Design review of a minibinder against a tail assembly chaperone

The target was a tail assembly chaperone, or possibly one domain of it. Its site combined strands bearing aromatic side chains, a strongly acidic loop between them, and neighbouring loops and helices of mixed charge.

Target sequence: MEAIKLDIDTAVKLINDAIEERGEDYVYPKEPGRDCLYVHTDSVWDPDEEEYVYSEGTTPGCLVGLAFAKAGVPLEEFAPFEGSDAEALIDGFEAKGIVTDVDPKVKNLLYRAQFLQDSGSSWGQARKAAYAESLGCNPDGTMIDGN

Starting binder, 94 residues: GRPLSPEFRADVEEVIRFIREHPDEFAALGADAEEMVAAIEAVLDDSRAAHELIGELLDFLRRNVSSKEDEEFYREAKAAFGRVVRNRAERRAQ

The two are predicted to dock like this:
């Protein structure tokens, strides 16, 4: 696949498309004490490595995972970043050439949306707050300070 | 419950030290530093329980973030606790 230019317009489209698929009222069923999963998969505690090991997943999971999966990122690309926040995921994708031209506001935007999702907000609530805080805009793209 | 390896034990002890060094910042997030340390110390004989407890403490802290200052400290705490709760790929990258 060709690298995804991760500018603001692209990030907004990816978030909007993910929310359109699952609905604004969707609340991600995050397991207590663990970060969201970019790809839904089974995990097993590895007592020798003292960490969870994830099997191969087939279903996009959280908001950021679904957004990038809908953009064409193969699901296996997420595995190294499970347990990492969206900023770390984006940095890793950039290093691998999966994304390019990453706008700093997009890293903040996806981090904020994930943070709010993982705090129990519905995806519509997470989008509204993240767009306002990171971009200064409403969910429909109009500027909050439109005057 | 499997006891902590020496390396994992050292990582958990660094989390404990971080907590003790920042009592006021944790209090701003609704967490008592001595209570968190006591809870972690109660599970030092079970590596899975220690991992899960530290992750649950992070969840509690995240839910209590209400300002930019709280969020900046939460990011520091998440980085410090990441010695314990990060996955293998992240640990090797650092």

All structures and binding outcomes here were computed, not measured. Each mutant was compared with the reference, the best design at that point.

1. One would expect the Arg48 to Asn mutant to bind far more weakly than the reference. In the binder's fourth helix, Arg48 had rested against target Trp45 and hydrogen-bonded to target Tyr52. Asparagine may have been too short to do either, but the mutant could not be placed reliably on the target.

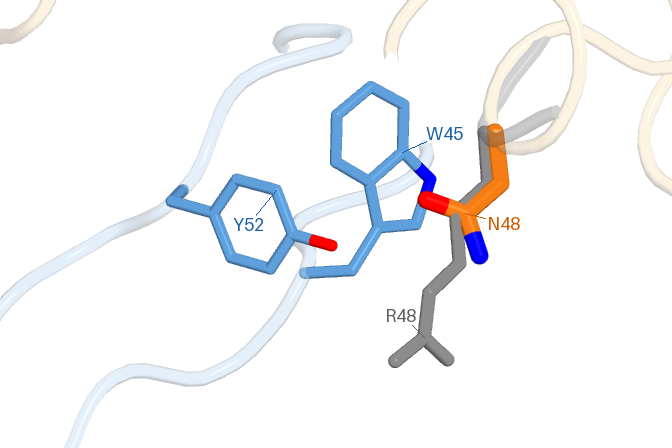
Arg48 to Asn, overlaid on the earlier pose near target Trp45 and Tyr52, with the old side chain gray, the new one orange and target residues blue. The close-ups each come from a single predicted structure, whose polar contacts are dashed; some don't hold up in repeat predictions, and the text doesn't count them.

2. Predicted binding with Glu90 to Ala improved. Neither residue, in a loop near the binder's C-terminus, held a steady contact with the target, so contacts did not explain the gain. Removing a negative charge may have suited the acidic site. This mutant became the reference.

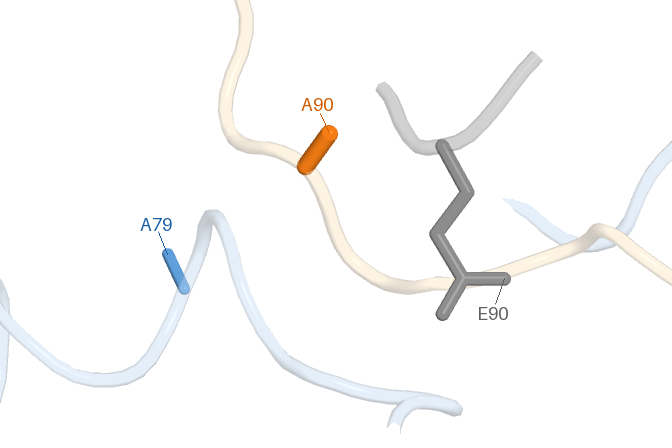
Glu90 to Ala near target Ala79, with the old binder overlaid on the new pose.

3. The binder with Arg48 to Met was predicted to underperform the reference. Methionine still lay against target Trp45 but lost the hydrogen bond to target Tyr52, suggesting that a long nonpolar chain did only part of arginine's job.

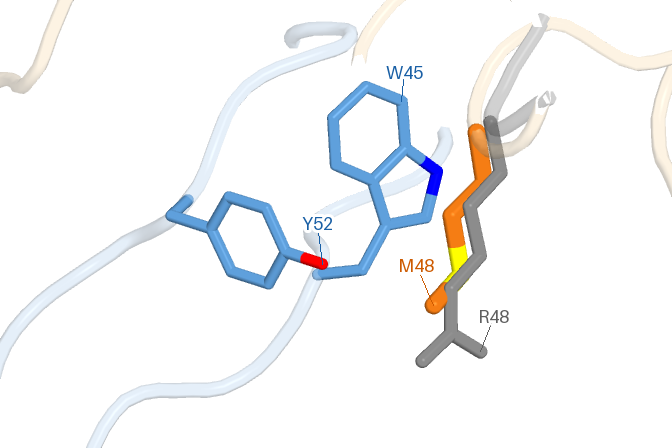
Arg48 to Met beside target Trp45 and Tyr52.

4. Changing Arg48 to Val lowered computed binding. Valine also kept the contact with target Trp45 and could not hydrogen-bond to target Tyr52. A new contact between binder Ala89 and target Ala79 apparently did not compensate.

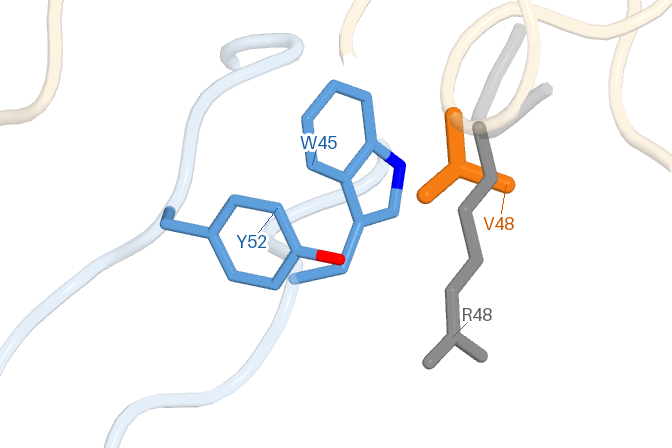
Arg48 to Val beside target Trp45 and Tyr52.

5. Following Arg48 to Glu and Arg75 to Ala, the modelled complex was less stable. Glu48 touched target Trp45 and Tyr52 and preserved the hydrogen bond. In the binder's fifth helix, Ala75 gave up arginine's salt bridge to target Glu87 and its hydrogen bond and packing with target Tyr111, while binder Ala89 again met target Ala79. Those losses, or added negative charge near the acidic loop, could have been responsible.

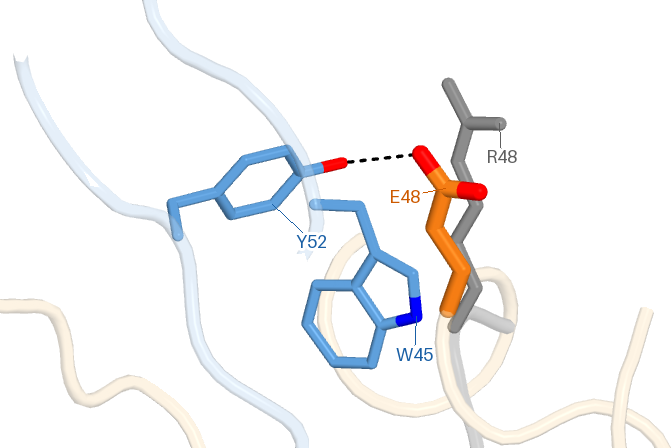
Arg48 to Glu beside target Trp45 and Tyr52.

6. The prediction for Phe8 to Arg with Val85 to Leu was an improvement. In the binder's first helix, Arg8 lay against target Glu50 as phenylalanine had, but offered a complementary charge. Binder loop position 85 had no lasting target contact before or after, although neighbouring Arg86 gained a backbone hydrogen bond with target Tyr52. Neither substitution was tested alone, and both were carried into the new reference.

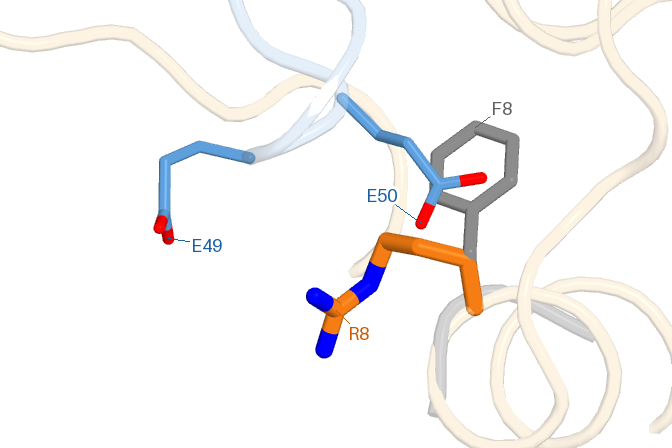
Phe8 to Arg beside target Glu49 and Glu50.

7. One would expect the mutant with Arg48 to Ile and Arg86 to Asn to bind far more weakly than the reference. Ile48 touched target Trp45 without bonding to Tyr52. Asn86 traded a salt bridge to target Glu51 and the backbone bond with Tyr52 for packing and a hydrogen bond at target Gly83. Binder Ser47 also left target Glu50, and binder Asn87 left target Tyr52 and Tyr54, suggesting a wider loosening along the strands.

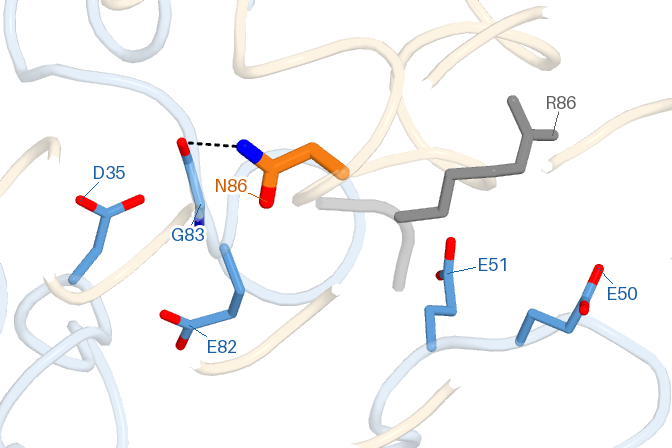
Arg86 to Asn near target Glu51, Glu82 and Gly83.

8. Computed binding with Asp59 to His worsened greatly. In the binder's fourth helix, Asp59 had formed a salt bridge with target Lys30 and nestled against target Gly33, hydrogen-bonding to its backbone. Histidine touched and hydrogen-bonded to Lys30 but lost the charge pair and Gly33. This target loop probably favored a compact carboxylate.

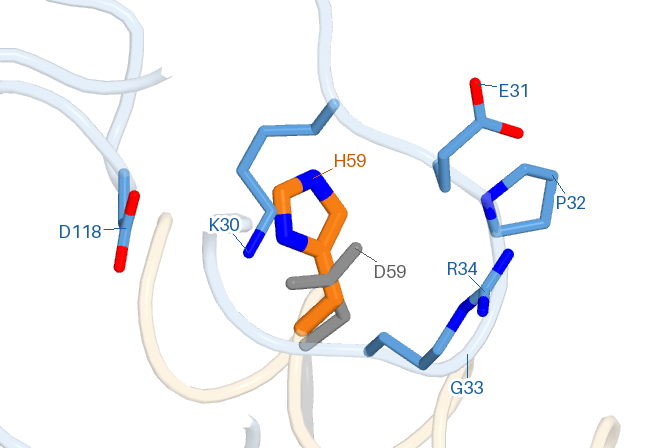
Asp59 to His near target Lys30, Pro32 and Gly33.

9. The binder with Ser66 to Arg roughly matched the reference in predicted binding. Neither side chain engaged the target consistently from this loop, which may explain the tolerance. The substitution was not kept.

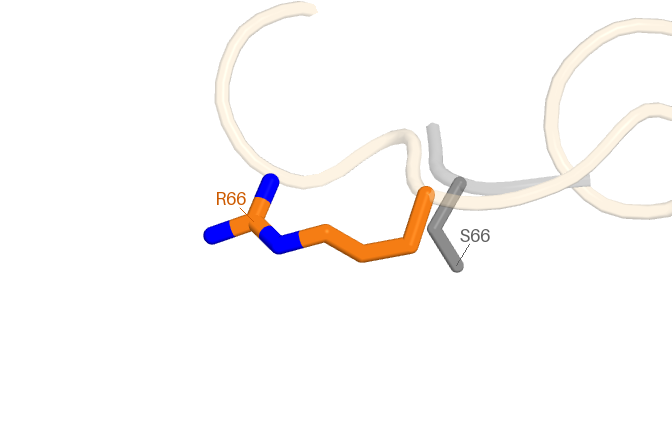
Ser66 to Arg, with no target residue near enough to draw.

10. Changing Arg8 to Leu and Ala90 to Leu sent predicted binding sharply down. Leu8 still met target Glu50, without the positive charge. In this reference Ala90 shared a backbone hydrogen bond with target Tyr54, whereas Leu90 only grazed Tyr54 and Ser55. Binder Arg86 lost its backbone bond to target Tyr52, and binder Arg88 parted from target Asp46 and Val53. Bulk at position 90 may have disturbed strand pairing, though the two effects were not separated.

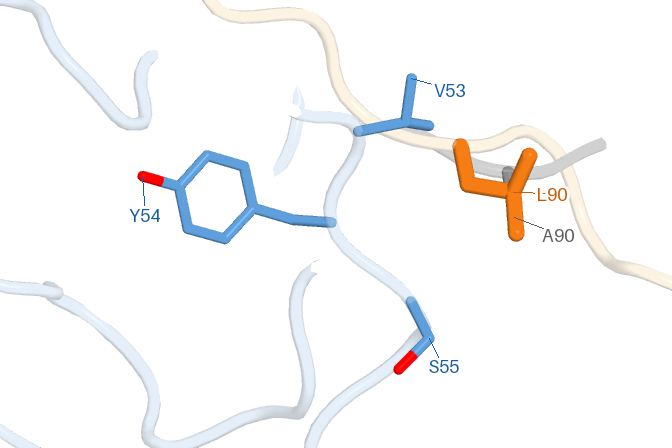
Ala90 to Leu beside target Val53, Tyr54 and Ser55.

11. Following Arg88 to Ile, the modelled complex was far less stable. From the binder's strand, Arg88 had formed salt bridges with target Asp46 and Glu51, lain against Glu51 and Val53, and paired its backbone with Tyr52 and Tyr54. Isoleucine merely rested on Tyr54, and binder Arg86 and Asn87 lost strand contacts too, despite a new salt bridge from binder Arg91 to target Glu51. The arginine side chain seemed to hold this whole segment in place.

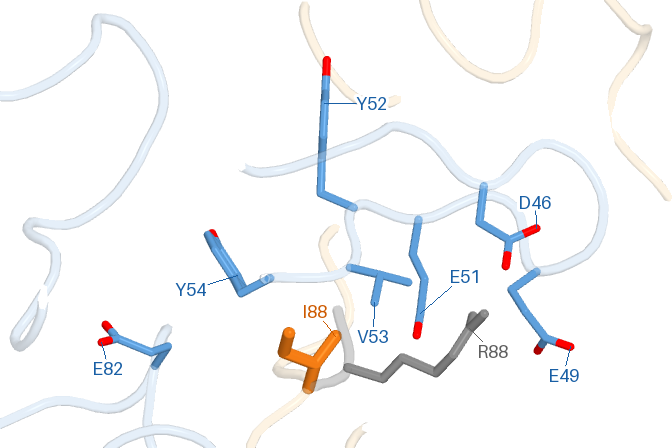
Arg88 to Ile near target Asp46, Glu51, Val53 and Tyr54.

12. The prediction for Arg8 to Ala with Arg48 to Lys was a large setback. Ala8 hardly reached target Glu50. Lys48 kept the charge and the contact with target Trp45, but not the bond to Tyr52. Elsewhere, binder Glu56 and Asp59 stopped packing against target Gly33, while binder Glu71, Ala89 and Arg91 found new contacts. Either substitution could have driven the decline.

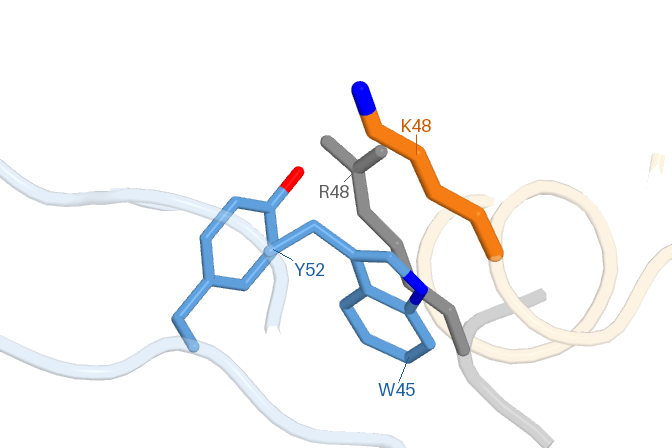
Arg48 to Lys beside target Trp45 and Tyr52.

13. One would expect the mutant with Leu4 to Phe and Ser47 to Asp to bind much more weakly than the reference. Leu4, in the binder's opening loop, had brushed target Glu50, and Ser47, in its fourth helix, had sat against the same residue. No dependable bound arrangement emerged, so repulsion from aspartate and crowding by phenylalanine remained conjectures.

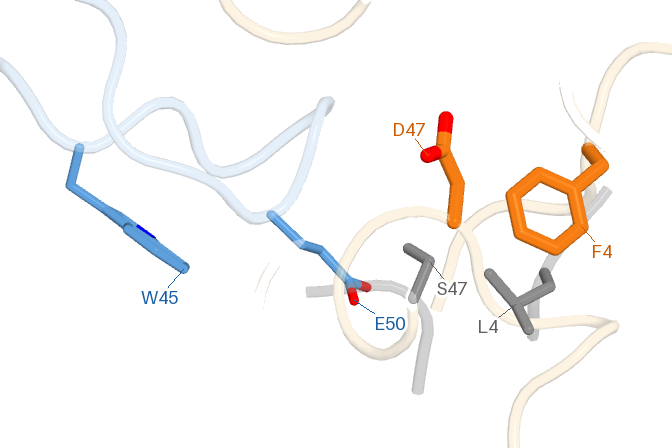
Ser47 to Asp and Leu4 to Phe near target Trp45 and Glu50.

14. Predicted binding with Arg2 to Asn and His51 to Gln worsened greatly. In the opening loop, Asn2 lost the salt bridge to target Asp48 and scarcely reached Pro47. In the fourth helix, Gln51 retained histidine's contacts with target Trp45 and Tyr52. Binder Arg86 and Asn87 lost contacts with Tyr52, while binder Ala90 gained one with target Ser55. The missing charge pair was a plausible cause, but so was the missing ring.

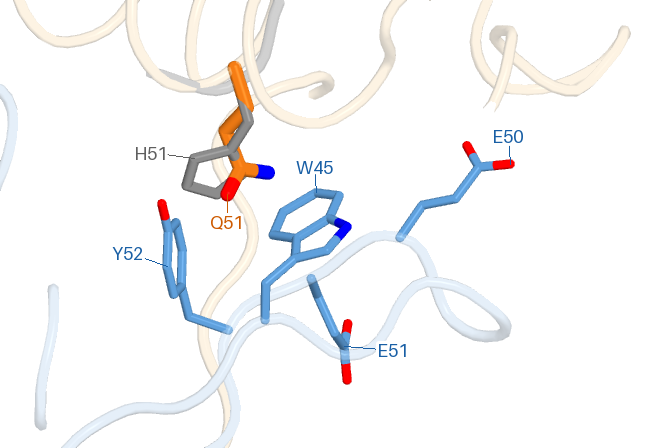
His51 to Gln near target Trp45 and Tyr52.

15. The binder with Arg48 to Ala and Glu71 to Leu was predicted to fall far short of the reference. The substitutions removed the side chain that engaged target Trp45 and Tyr52, along with the fifth-helix carboxylate that paired with target Arg112. Both losses could have mattered, but the mutant's placement was too uncertain to read new contacts.

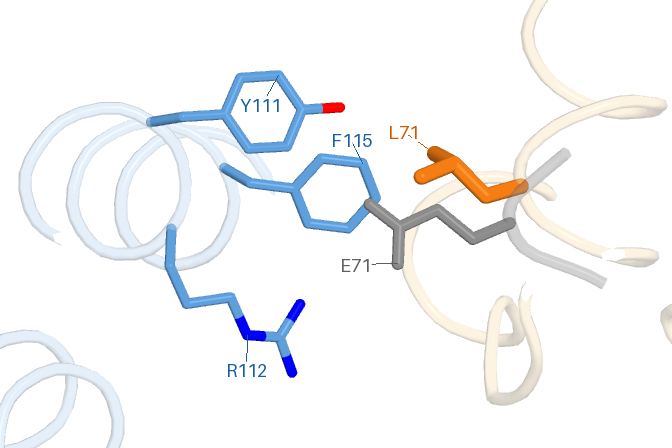
Glu71 to Leu near target Tyr111, Arg112 and Phe115.

16. Changing Arg75 to Lys and Asn87 to Asp lowered computed binding. Lys75 still touched target Tyr111 but lost the hydrogen bond to it and the salt bridge to target Glu87. In the binder's strand, Asp87 stayed against target Tyr52 and Tyr54, while its hydrogen bond moved from the backbone of target Glu82 to that of Tyr52. Binder Arg86 lost its own bond there. Lysine's shorter reach or the added acid may have been at fault.

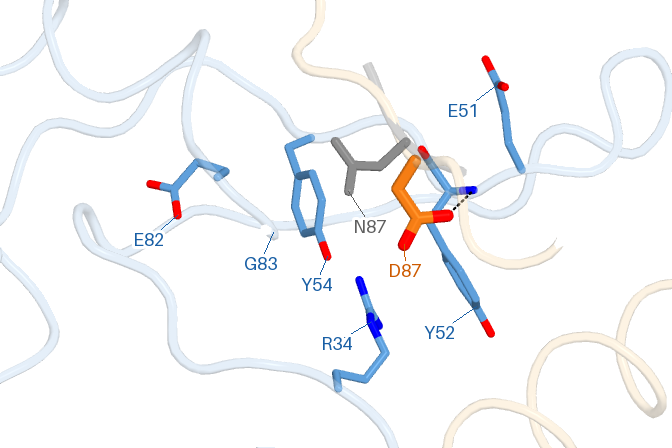
Asn87 to Asp near target Tyr52, Tyr54 and Glu82.

17. Following His51 to Trp, the modelled complex was more stable. Tryptophan kept the packing against target Trp45 and Tyr52 and also reached target Arg34. Its broader ring probably covered this aromatic patch more fully and offered a favorable face to the arginine. The substitution was kept.

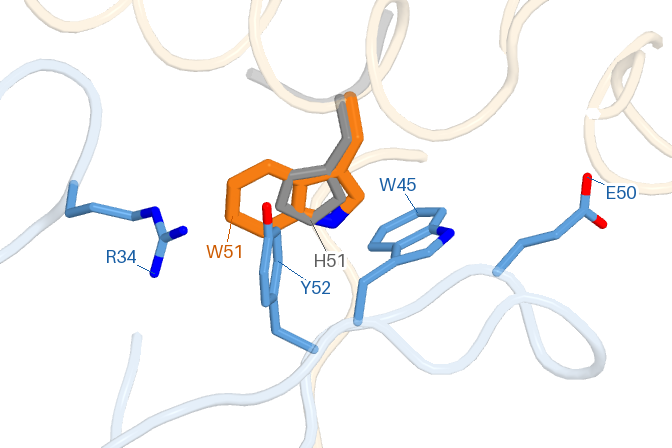
His51 to Trp near target Arg34, Trp45 and Tyr52.

The best design was mutant 17, combining Phe8 to Arg, His51 to Trp, Val85 to Leu and Glu90 to Ala. It was predicted to bind far better than the start, with a confidently modelled interface.

Final sequence: GRPLSPERRADVEEVIRFIREHPDEFAALGADAEEMVAAIEAVLDDSRAAWELIGELLDFLRRNVSSKEDEEFYREAKAAFGRVLRNRAARRAQ

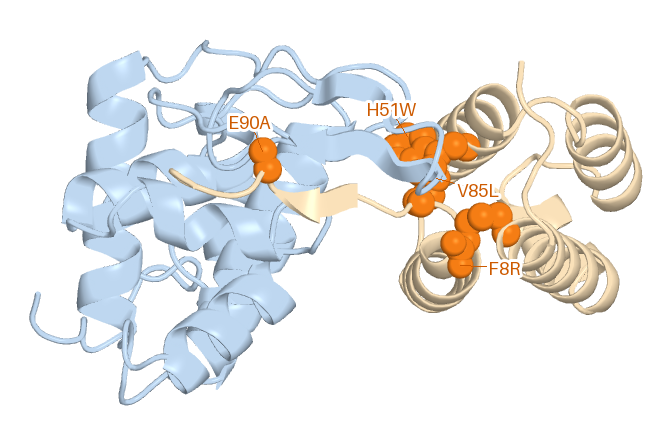
The final complex, with the target pale blue, the binder pale orange and side chains differing from the start as orange spheres.

Overall, the predictions favored arginines at binder positions 2, 8, 86 and 88, facing the target's acidic stretch from Asp46 to Glu51, with the clearest evidence for Arg88. They favored backbone pairing with target Tyr52 and Tyr54, and a small, uncharged residue at binder position 90. Against target Trp45 and Tyr52, they preferred binder Trp51 and Arg48; every mutant that replaced Arg48 fared worse. Binder Asp59 suited target Lys30, while support for binder Glu71 and Arg75, opposite target Arg112 and Glu87, came only from double mutants. The predictions argued against breaking these salt bridges or disturbing the strand pairing and, less certainly, against adding acids near the target's acidic loop.